# Mutating a minibinder against an imelysin-like protein

The target is an imelysin-like domain-containing protein from an Acidimicrobiia bacterium.

Target sequence: MTRRFIPIVIVLLVAAGCSGEAEDPTATYFEDAAVISTLYEASALTHFTDYRTALEGATAETGDRIFVEANQTLFAGLSDAFDTAVTGLSGLTPPDTAVSEHDAWVSAARALRDVFQDADGQLAQLTEAPAANTVVSGLPLADLQAAYRTACESVAALADGEPVATIACQPPGNGA

Starting binder: MKKLDEYLDEKKASELAKGVAINMEIFGGDPDAEKAFKDDATLEERKKGLKKFFDYIDEAAKQ

In silico complex, binder last:
Amino acid sequence: MTRRFIPIVIVLLVAAGCSGEAEDPTATYFEDAAVISTLYEASALTHFTDYRTALEGATAETGDRIFVEANQTLFAGLSDAFDTAVTGLSGLTPPDTAVSEHDAWVSAARALRDVFQDADGQLAQLTEAPAANTVVSGLPLADLQAAYRTACESVAALADGEPVATIACQPPGNGA
Amino acid sequence: MKKLDEYLDEKKASELAKGVAINMEIFGGDPDAEKAFKDDATLEERKKGLKKFFDYIDEAAKQ
């Protein structure tokens, strides 16, 4: 935590401060938001890759248990990933022009963190797939995902024209 | 691999196939994935959505 374990902070300060003037606060916000969104995307992808791997191990005898355990593990991982994203985004200072969009994005990320944390807690008490599916099908995931995507994209649209990395609002790849 | 497909075939339109398809809502935006989330989706619709999800994850992991 101290000097030996915070080289990233030193690098960031050097990148921001070594230009010899205050960076454009607007560009800095969008750079930091893009990093946070990209780190979330990578973390989520790792959790989904592990979920896919766990399901590949399912057999007729173990499939019900594997689905319950894989879902619990996935939801715990996604809750942690969103918690990290909420913490990072909440530490940023959005420009005046992006405050509403930023606040909506943080709020949507927090809602997803909380729903996955709740789902993880409920699944921890279950051993049977039908009960687990009842829990999962009752979660407002479509609405929360839509709110997150909309909020994230509204911030990303304000970044248009900034010389910063693209804000990641959807998983990589093609859905087509 | 074939194990997951065989498992889902043996369960038909079971609650397990529904549960797997519900996780596709996190990465929605594909019409076949969205169909797999519906309560009245057939087993074949859920399998199709699941395969699209796994293909998406496999492709994303190459980055």

Every structure here, and every verdict on whether binding rises, falls or holds, comes from computation rather than measurement.

## D58→N

The binder's D58 forms a salt bridge with the target's R52. Were it asparagine, how would the variant fare against the starting sequence, our first working design?

Likely worse, and with no reliable pose to inspect. Asparagine keeps the size but drops the negative charge, so the ion pair probably matters. D58 stays.

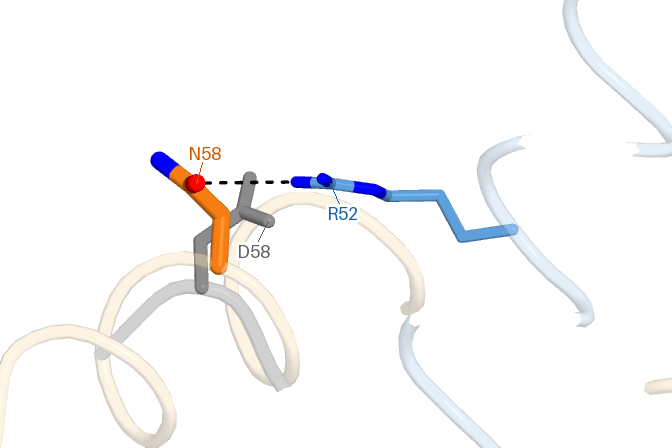
D58→N beside target R52, with the old side chain in gray, the new one in orange and target residues in blue. These views use one predicted model apiece and draw its polar contacts as dashes; the text goes by what most predictions agree on, which may be fewer bonds.

## I26→E

The binder's I26 rests against the target's F48. What does glutamate here do to recognition?

Predicted recognition suffers, and the binder cannot be placed with confidence. A carboxylate probably gives up its water for little return beside an aromatic ring. I26 stays.

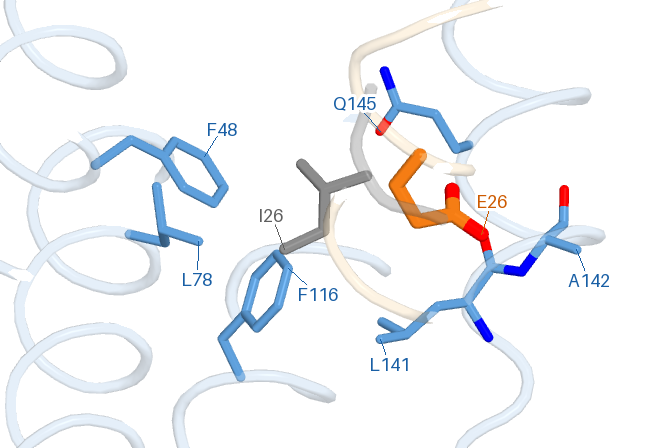
I26→E among target F48, L78, F116 and L141.

## G19→L, I22→V, E25→F and I57→A

Binder G19 and E25 graze target N133 and A142, respectively. Binder I22 meets target V136 and S137, while binder I57 covers target F48, T49 and R52. What is the combined impact on binding strength?

Computed strength decreases, leaving no dependable pose. Leucine may crowd the space glycine leaves, or alanine may open a gap, but the mutations cannot be judged separately. The set is dropped.

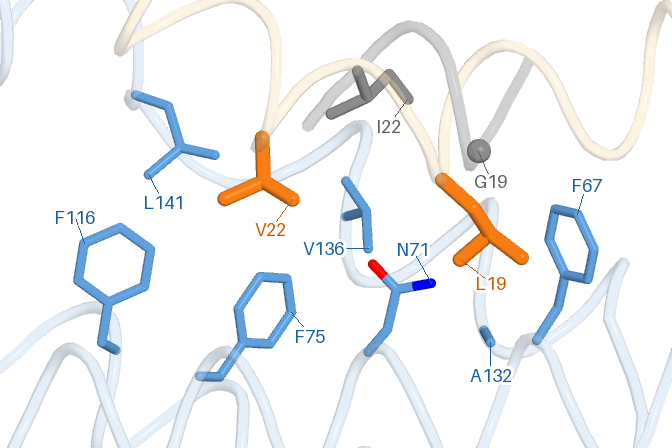
G19→L and I22→V near target F67, N71, F75 and V136.

## A21→K and N23→V

Binder A21 has no lasting target contact, while N23 hydrogen-bonds to target Y51 and N71. Would the binder bind better or worse after both mutations?

Far better, the prediction says, and this becomes the working design. V23 nestles against target F48, Y51 and L74, while K21 stays clear. Elsewhere, binder K12 gains a salt bridge to target D64 and binder L4 a backbone hydrogen bond to target A58, though binder F53 loses its packing.

Valine plausibly suits these largely nonpolar neighbours better than an amide, since a buried hydrogen bond only replaces one made with water. Neither mutation is tested alone, however.

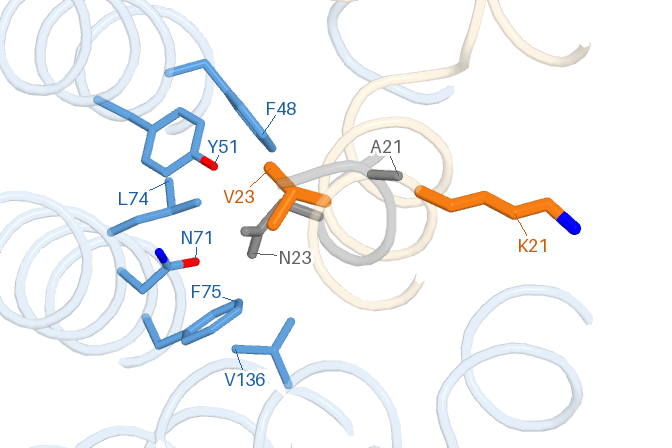
N23→V and A21→K, with target F48, Y51, N71 and L74.

## I22→Y and F54→H

Binder I22 touches target V136 and S137, and binder F54 lies across target R52, L55 and E56. How does binding shift, if at all, with these two mutations?

The predicted shift is sharply downward, with no trustworthy pose. Tyrosine may be too bulky, or histidine too polar to replace the phenyl ring. Neither is kept.

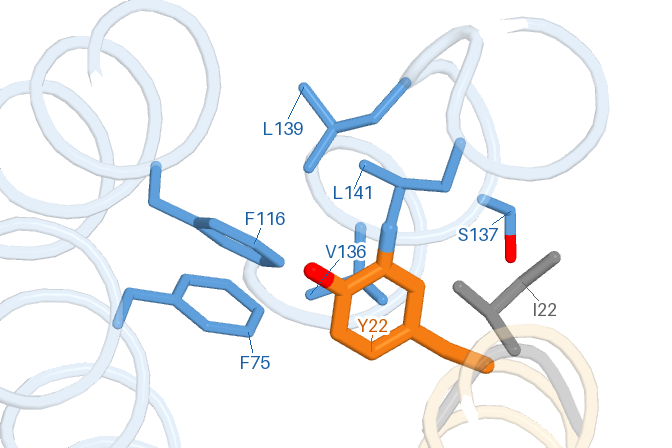
I22→Y near target F75, V136, S137 and L141.

## I22→V

Were binder I22, still against target V136 and S137, trimmed to valine alone, how would it compare with the working design?

Likely better, and V22 is carried forward. It keeps both partners, while binder Y7 picks up target T59 and binder L16 loses target A129 and N133. These contacts do not explain the gain, though a smaller side chain may let the helix settle more comfortably. The same mutation appeared in an earlier losing set, which shows how a group can hide a useful member.

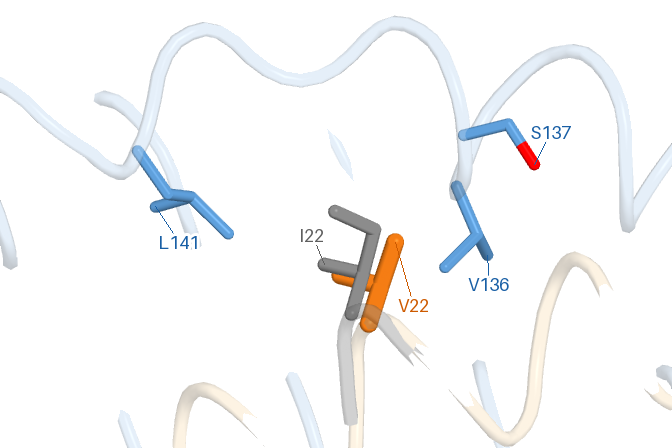
I22→V beside target V136, S137 and L141.

## Y7→K

Binder Y7 spreads over target T59, A60, G63, D64 and F67, and hydrogen-bonds to that aspartate. How well does lysine recognise this patch?

Predicted recognition suffers badly, and no convincing pose emerges. Lysine could in principle pair with target D64, but a flexible chain probably cannot replace a broad ring tipped with a hydroxyl. Y7 stays.

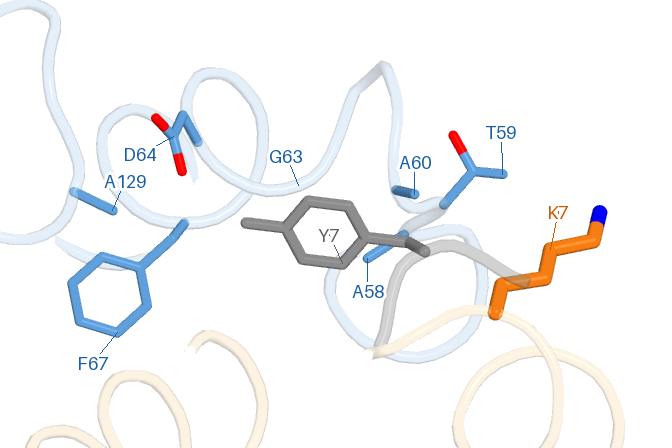
Y7→K with target T59, A60, G63, D64 and F67.

## V20→F, E25→K, E34→L and Y56→Q

Binder V20 brushes target Y51 and F67, and binder E25 brushes target Q145. Binder E34 and Y56 hold no steady contact in the working design. What impact do these mutations have on binding strength?

Predicted strength increases, and all four enter the working design. F20 packs against target F67, and Q56 hydrogen-bonds to the backbone of target A176. K25 remains marginal and L34 stays off the interface. Binder G28 gains a backbone bond to target G175, and binder L16 recovers target A129 and N133. The added aromatic packing and loop contacts may both help, but the credit cannot be divided.

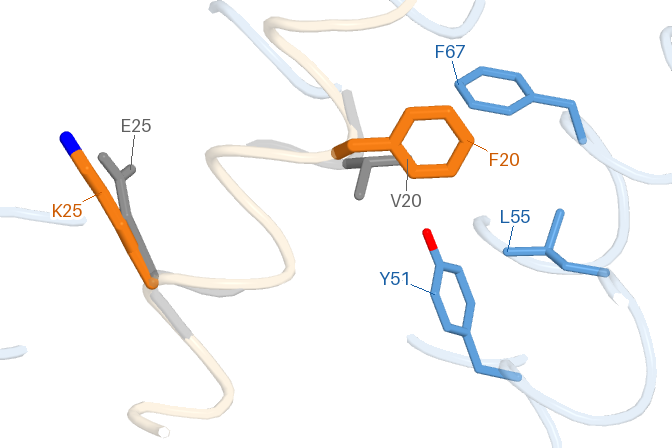
V20→F and E25→K, with target Y51, L55 and F67.

## I26→M

Binder I26 now sits in a pocket formed by target F48, F75, F116 and L141. Is methionine better or worse there?

Neither: predicted binding is similar, so I26 remains. Methionine keeps those partners and adds target L78, while binder D30 and Q56 lose their hydrogen bonds to target A176. Given the earlier glutamate result, the pocket seems to care more about hydrophobicity than exact shape.

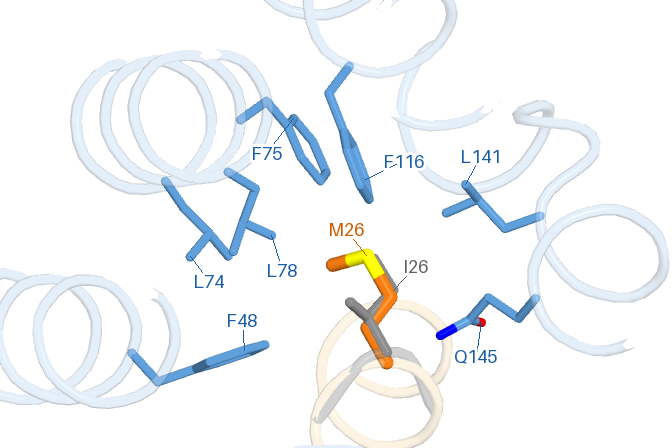
I26→M among target F48, F75, L78, F116 and L141.

## K18→Q, F20→L, D30→I and F54→E

Binder K18 skims target N133 and S137, and binder F20 leans on target F67. Binder D30 bonds through its backbone to target A176, and binder F54 covers target R52, L55 and E56. Which way, if any, does binding move?

Steeply downward in the prediction, without a reliable pose. Two interface rings disappear together, and glutamate at binder position 54 could be repelled by target E56 despite the nearby arginine. The cause is not isolated, and the set is discarded.

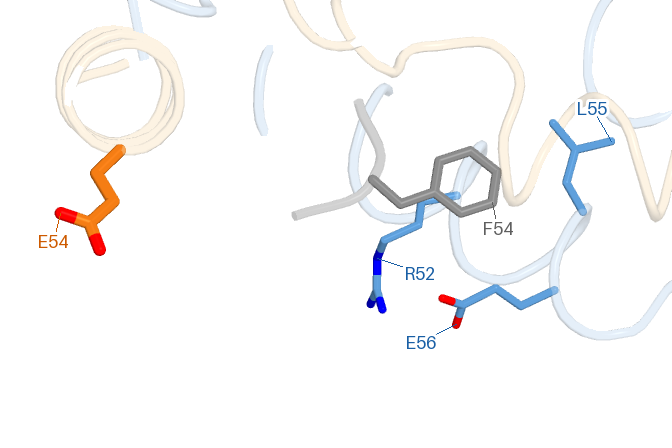
F54→E laid onto the earlier design's pose, beside target R52, L55 and E56.

## L4→Y, F27→S, G29→R and Q56→Y

Binder L4 touches target L55 and bonds to the backbone of target A58. Binder F27 contacts target F48, P172 and G173, binder G29 grazes the target's terminal loop, and binder Q56 holds target A176. Were all four replaced, how would the variant fare?

Likely far worse, so the working design stands. Y4 still meets target L55 and A58, but S27 retains only target F48, R29 hardly reaches target G173, and Y56 holds nothing. Binder G28 and D30 also lose their backbone bonds. This broad release of the target's loop, along with lost aromatic bulk, may account for the drop.

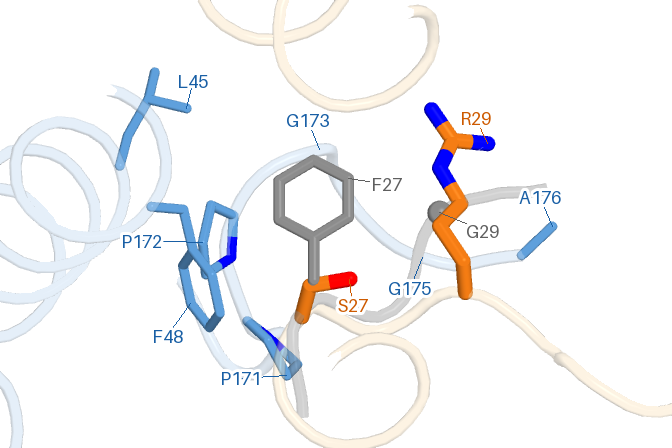
F27→S and G29→R near target F48, P172, G173 and G175.

## L4→G

What happens to recognition if binder L4, with its hold on target L55 and A58, becomes glycine?

Modelled recognition suffers greatly, and the pose becomes uncertain. Glycine can still form backbone bonds, so the likelier causes are lost nonpolar packing and a floppier first helix. L4 stays.

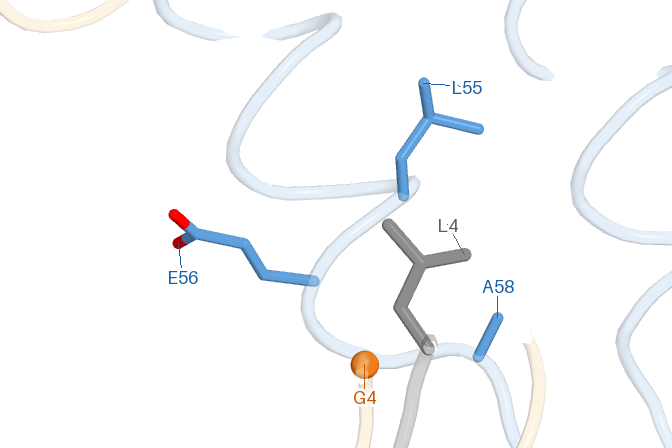
L4→G beside target L55, E56 and A58.

## I26→M and D32→E

Binder I26 occupies the pocket of target F48, F75, F116 and L141, while binder D32 has no steady partner. What is this pair's impact on binding strength?

Predicted strength is essentially unaffected, and neither is adopted. M26 keeps the pocket and reaches target Q145. E32 stays out of contact, as one might expect of a conservative swap away from the interface.

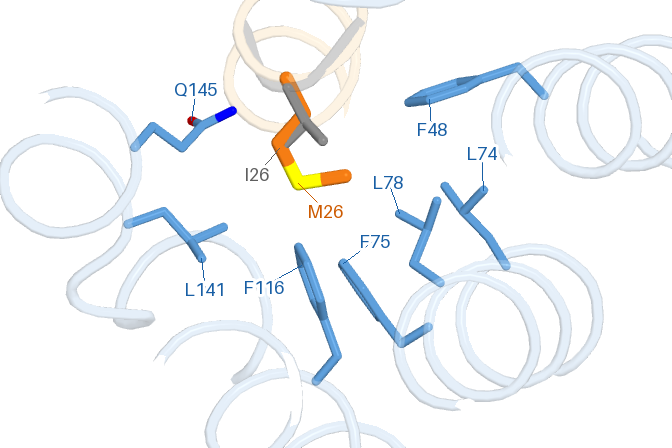
I26→M with target F48, F75, F116, L141 and Q145.

## F27→I and F54→L

Binder F27 meets target F48, P172 and G173, and binder F54 spans target R52, L55 and E56. Would aliphatic side chains bind better or worse?

Worse, according to the model, so both rings stay. I27 preserves its partners, including a backbone bond to target G173, but L54 keeps only target R52. Binder G28, D30 and Q56 lose their hydrogen bonds to the target's loop. Flat rings may cover these surfaces better, though either mutation could be responsible.

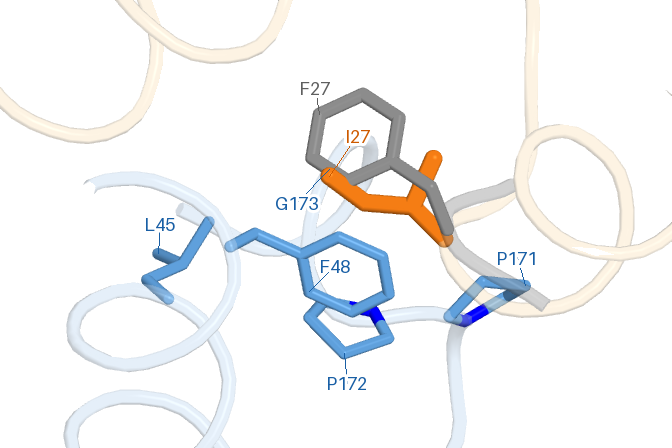
F27→I near target F48, P172 and G173.

## L16→I, F20→Q, F27→L and A61→E

Binder L16 touches target F67, A129 and N133, and binder F20 shares that F67. Binder F27 contacts target F48, P172 and G173, while binder A61 skims target L45 and T49. How does binding shift, if at all?

Downward, in the calculation, and the set is dropped. I16 keeps only target F67, and Q20 trades its packing for a hydrogen bond to target Y51. L27 and E61 contact much the same residues as before, while binder V23 loses target F48. Thinner hydrophobic packing along the second helix is a plausible cause.

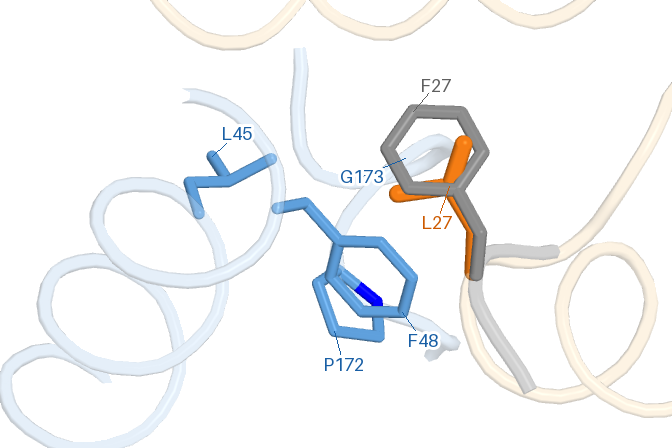
F27→L beside target L45, F48, P172 and G173.

## K3→F, D5→N, G29→A and D30→S

Binder K3 touches target T59, and binder D5 has no steady partner. Binder G29 grazes the target's terminal loop, where binder D30 bonds to target A176. How would a binder carrying these four compare?

Likely on par, leaving the working design unchanged. F3 takes over binder L4's contacts with target L55 and A58, apparently an even exchange. N5 and A29 hold nothing, and S30 only brushes target G175, so the bond from binder position 30 looks dispensable.

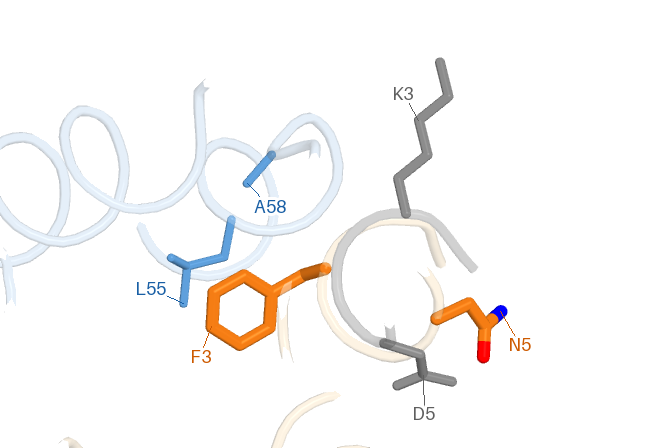
K3→F and D5→N near target L55 and A58, with the old binder laid onto the new pose.

## I26→M and G29→A

Binder I26 fills its hydrophobic pocket, and binder G29 lightly contacts target G173, G175 and A176. Does this pairing alter recognition?

Predicted recognition looks essentially the same, and neither is kept. M26 adds target L78 and Q145, with a backbone hydrogen bond to the latter. A29 loses touch, and the loop bonds from binder G28, D30 and Q56 vanish. Either gains offset losses, or those bonds contribute little.

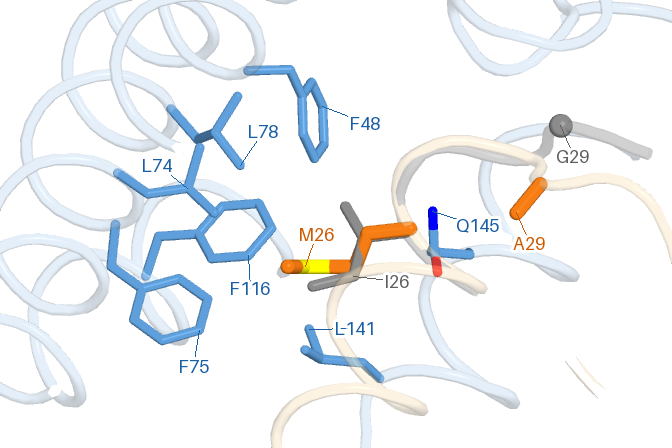
I26→M with target F48, L78, F116 and Q145.

## Y7→A, A17→V, F27→W and D30→M

Binder Y7 contacts target A60, G63 and D64, and binder A17 skims target N133. Binder F27 lies against target F48, P172 and G173, and binder D30 bonds to target A176. What is the impact on binding strength?

Computed strength decreases greatly, no credible pose remains, and the set is rejected. Losing the tyrosine is a reasonable suspect, given the lysine result, although tryptophan may also be too large.

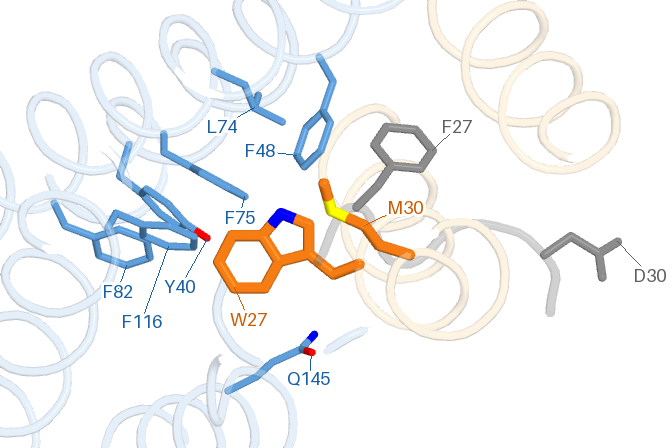
F27→W and D30→M, with target Y40, F48, F75 and F116.

## Y7→L, L16→I, I26→D and G28→S

Binder Y7 hydrogen-bonds to target D64, and binder L16 meets target F67, A129 and N133. Binder I26 fills the pocket beside target F48, and binder G28 bonds to the backbone of target G175. Better or worse with these four?

Far worse is the prediction, with no dependable pose, so none is kept. Removing the tyrosine and putting an acid in the pocket both echo single mutations that fared poorly, and either might suffice.

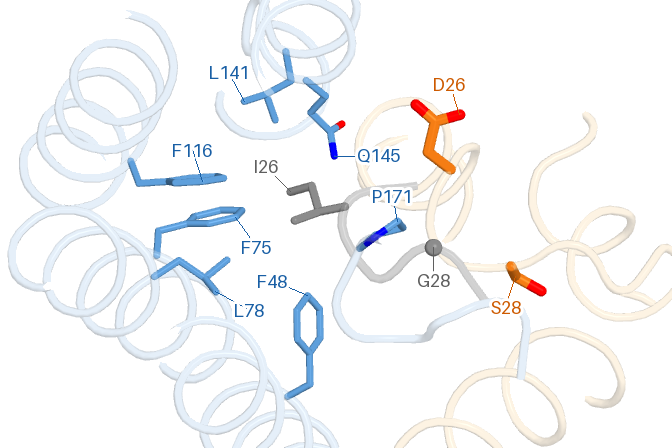
I26→D and G28→S laid onto the earlier design's pose, near target F48, F75, F116 and L141.

## What the predictions favor

The best design carries V20→F, A21→K, I22→V, N23→V, E25→K, E34→L and Y56→Q. It is predicted to bind far better than the start, with a confidently modelled interface.

Final binder: MKKLDEYLDEKKASELAKGFKVVMKIFGGDPDALKAFKDDATLEERKKGLKKFFDQIDEAAKQ

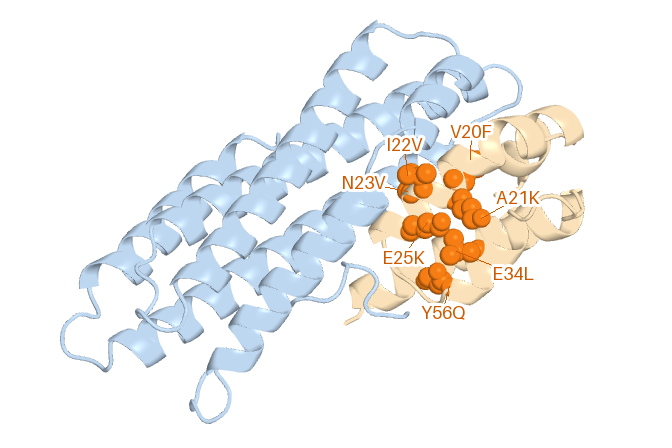
The final complex, with the target in pale blue, the binder in pale orange and side chains that differ from the start as orange spheres.

The predictions favor a hydrophobic face on the binder's second helix. Binder position 26 takes isoleucine or methionine in the pocket of target F48, F75, F116 and L141, and position 22 prefers valine to isoleucine. Binder V23 against target F48, Y51 and L74, and binder L16 and F20 against target F67, complete this face, though their support comes from grouped mutations.

Around it, single mutations support binder L4 near target L55, binder Y7 beside target D64, and a negative charge at binder position 58 facing target R52. Phenylalanine is the safer choice at binder positions 27 and 54, since every variant replacing either loses ground, always alongside other mutations.

The predictions argue against acids in the pocket, glycine at binder position 4 and loss of the ring at binder position 7. They are more forgiving of small swaps at binder positions 29, 30 and 32, and individual hydrogen bonds to the end of the target's loop appear less important than a well-fitted hydrophobic core.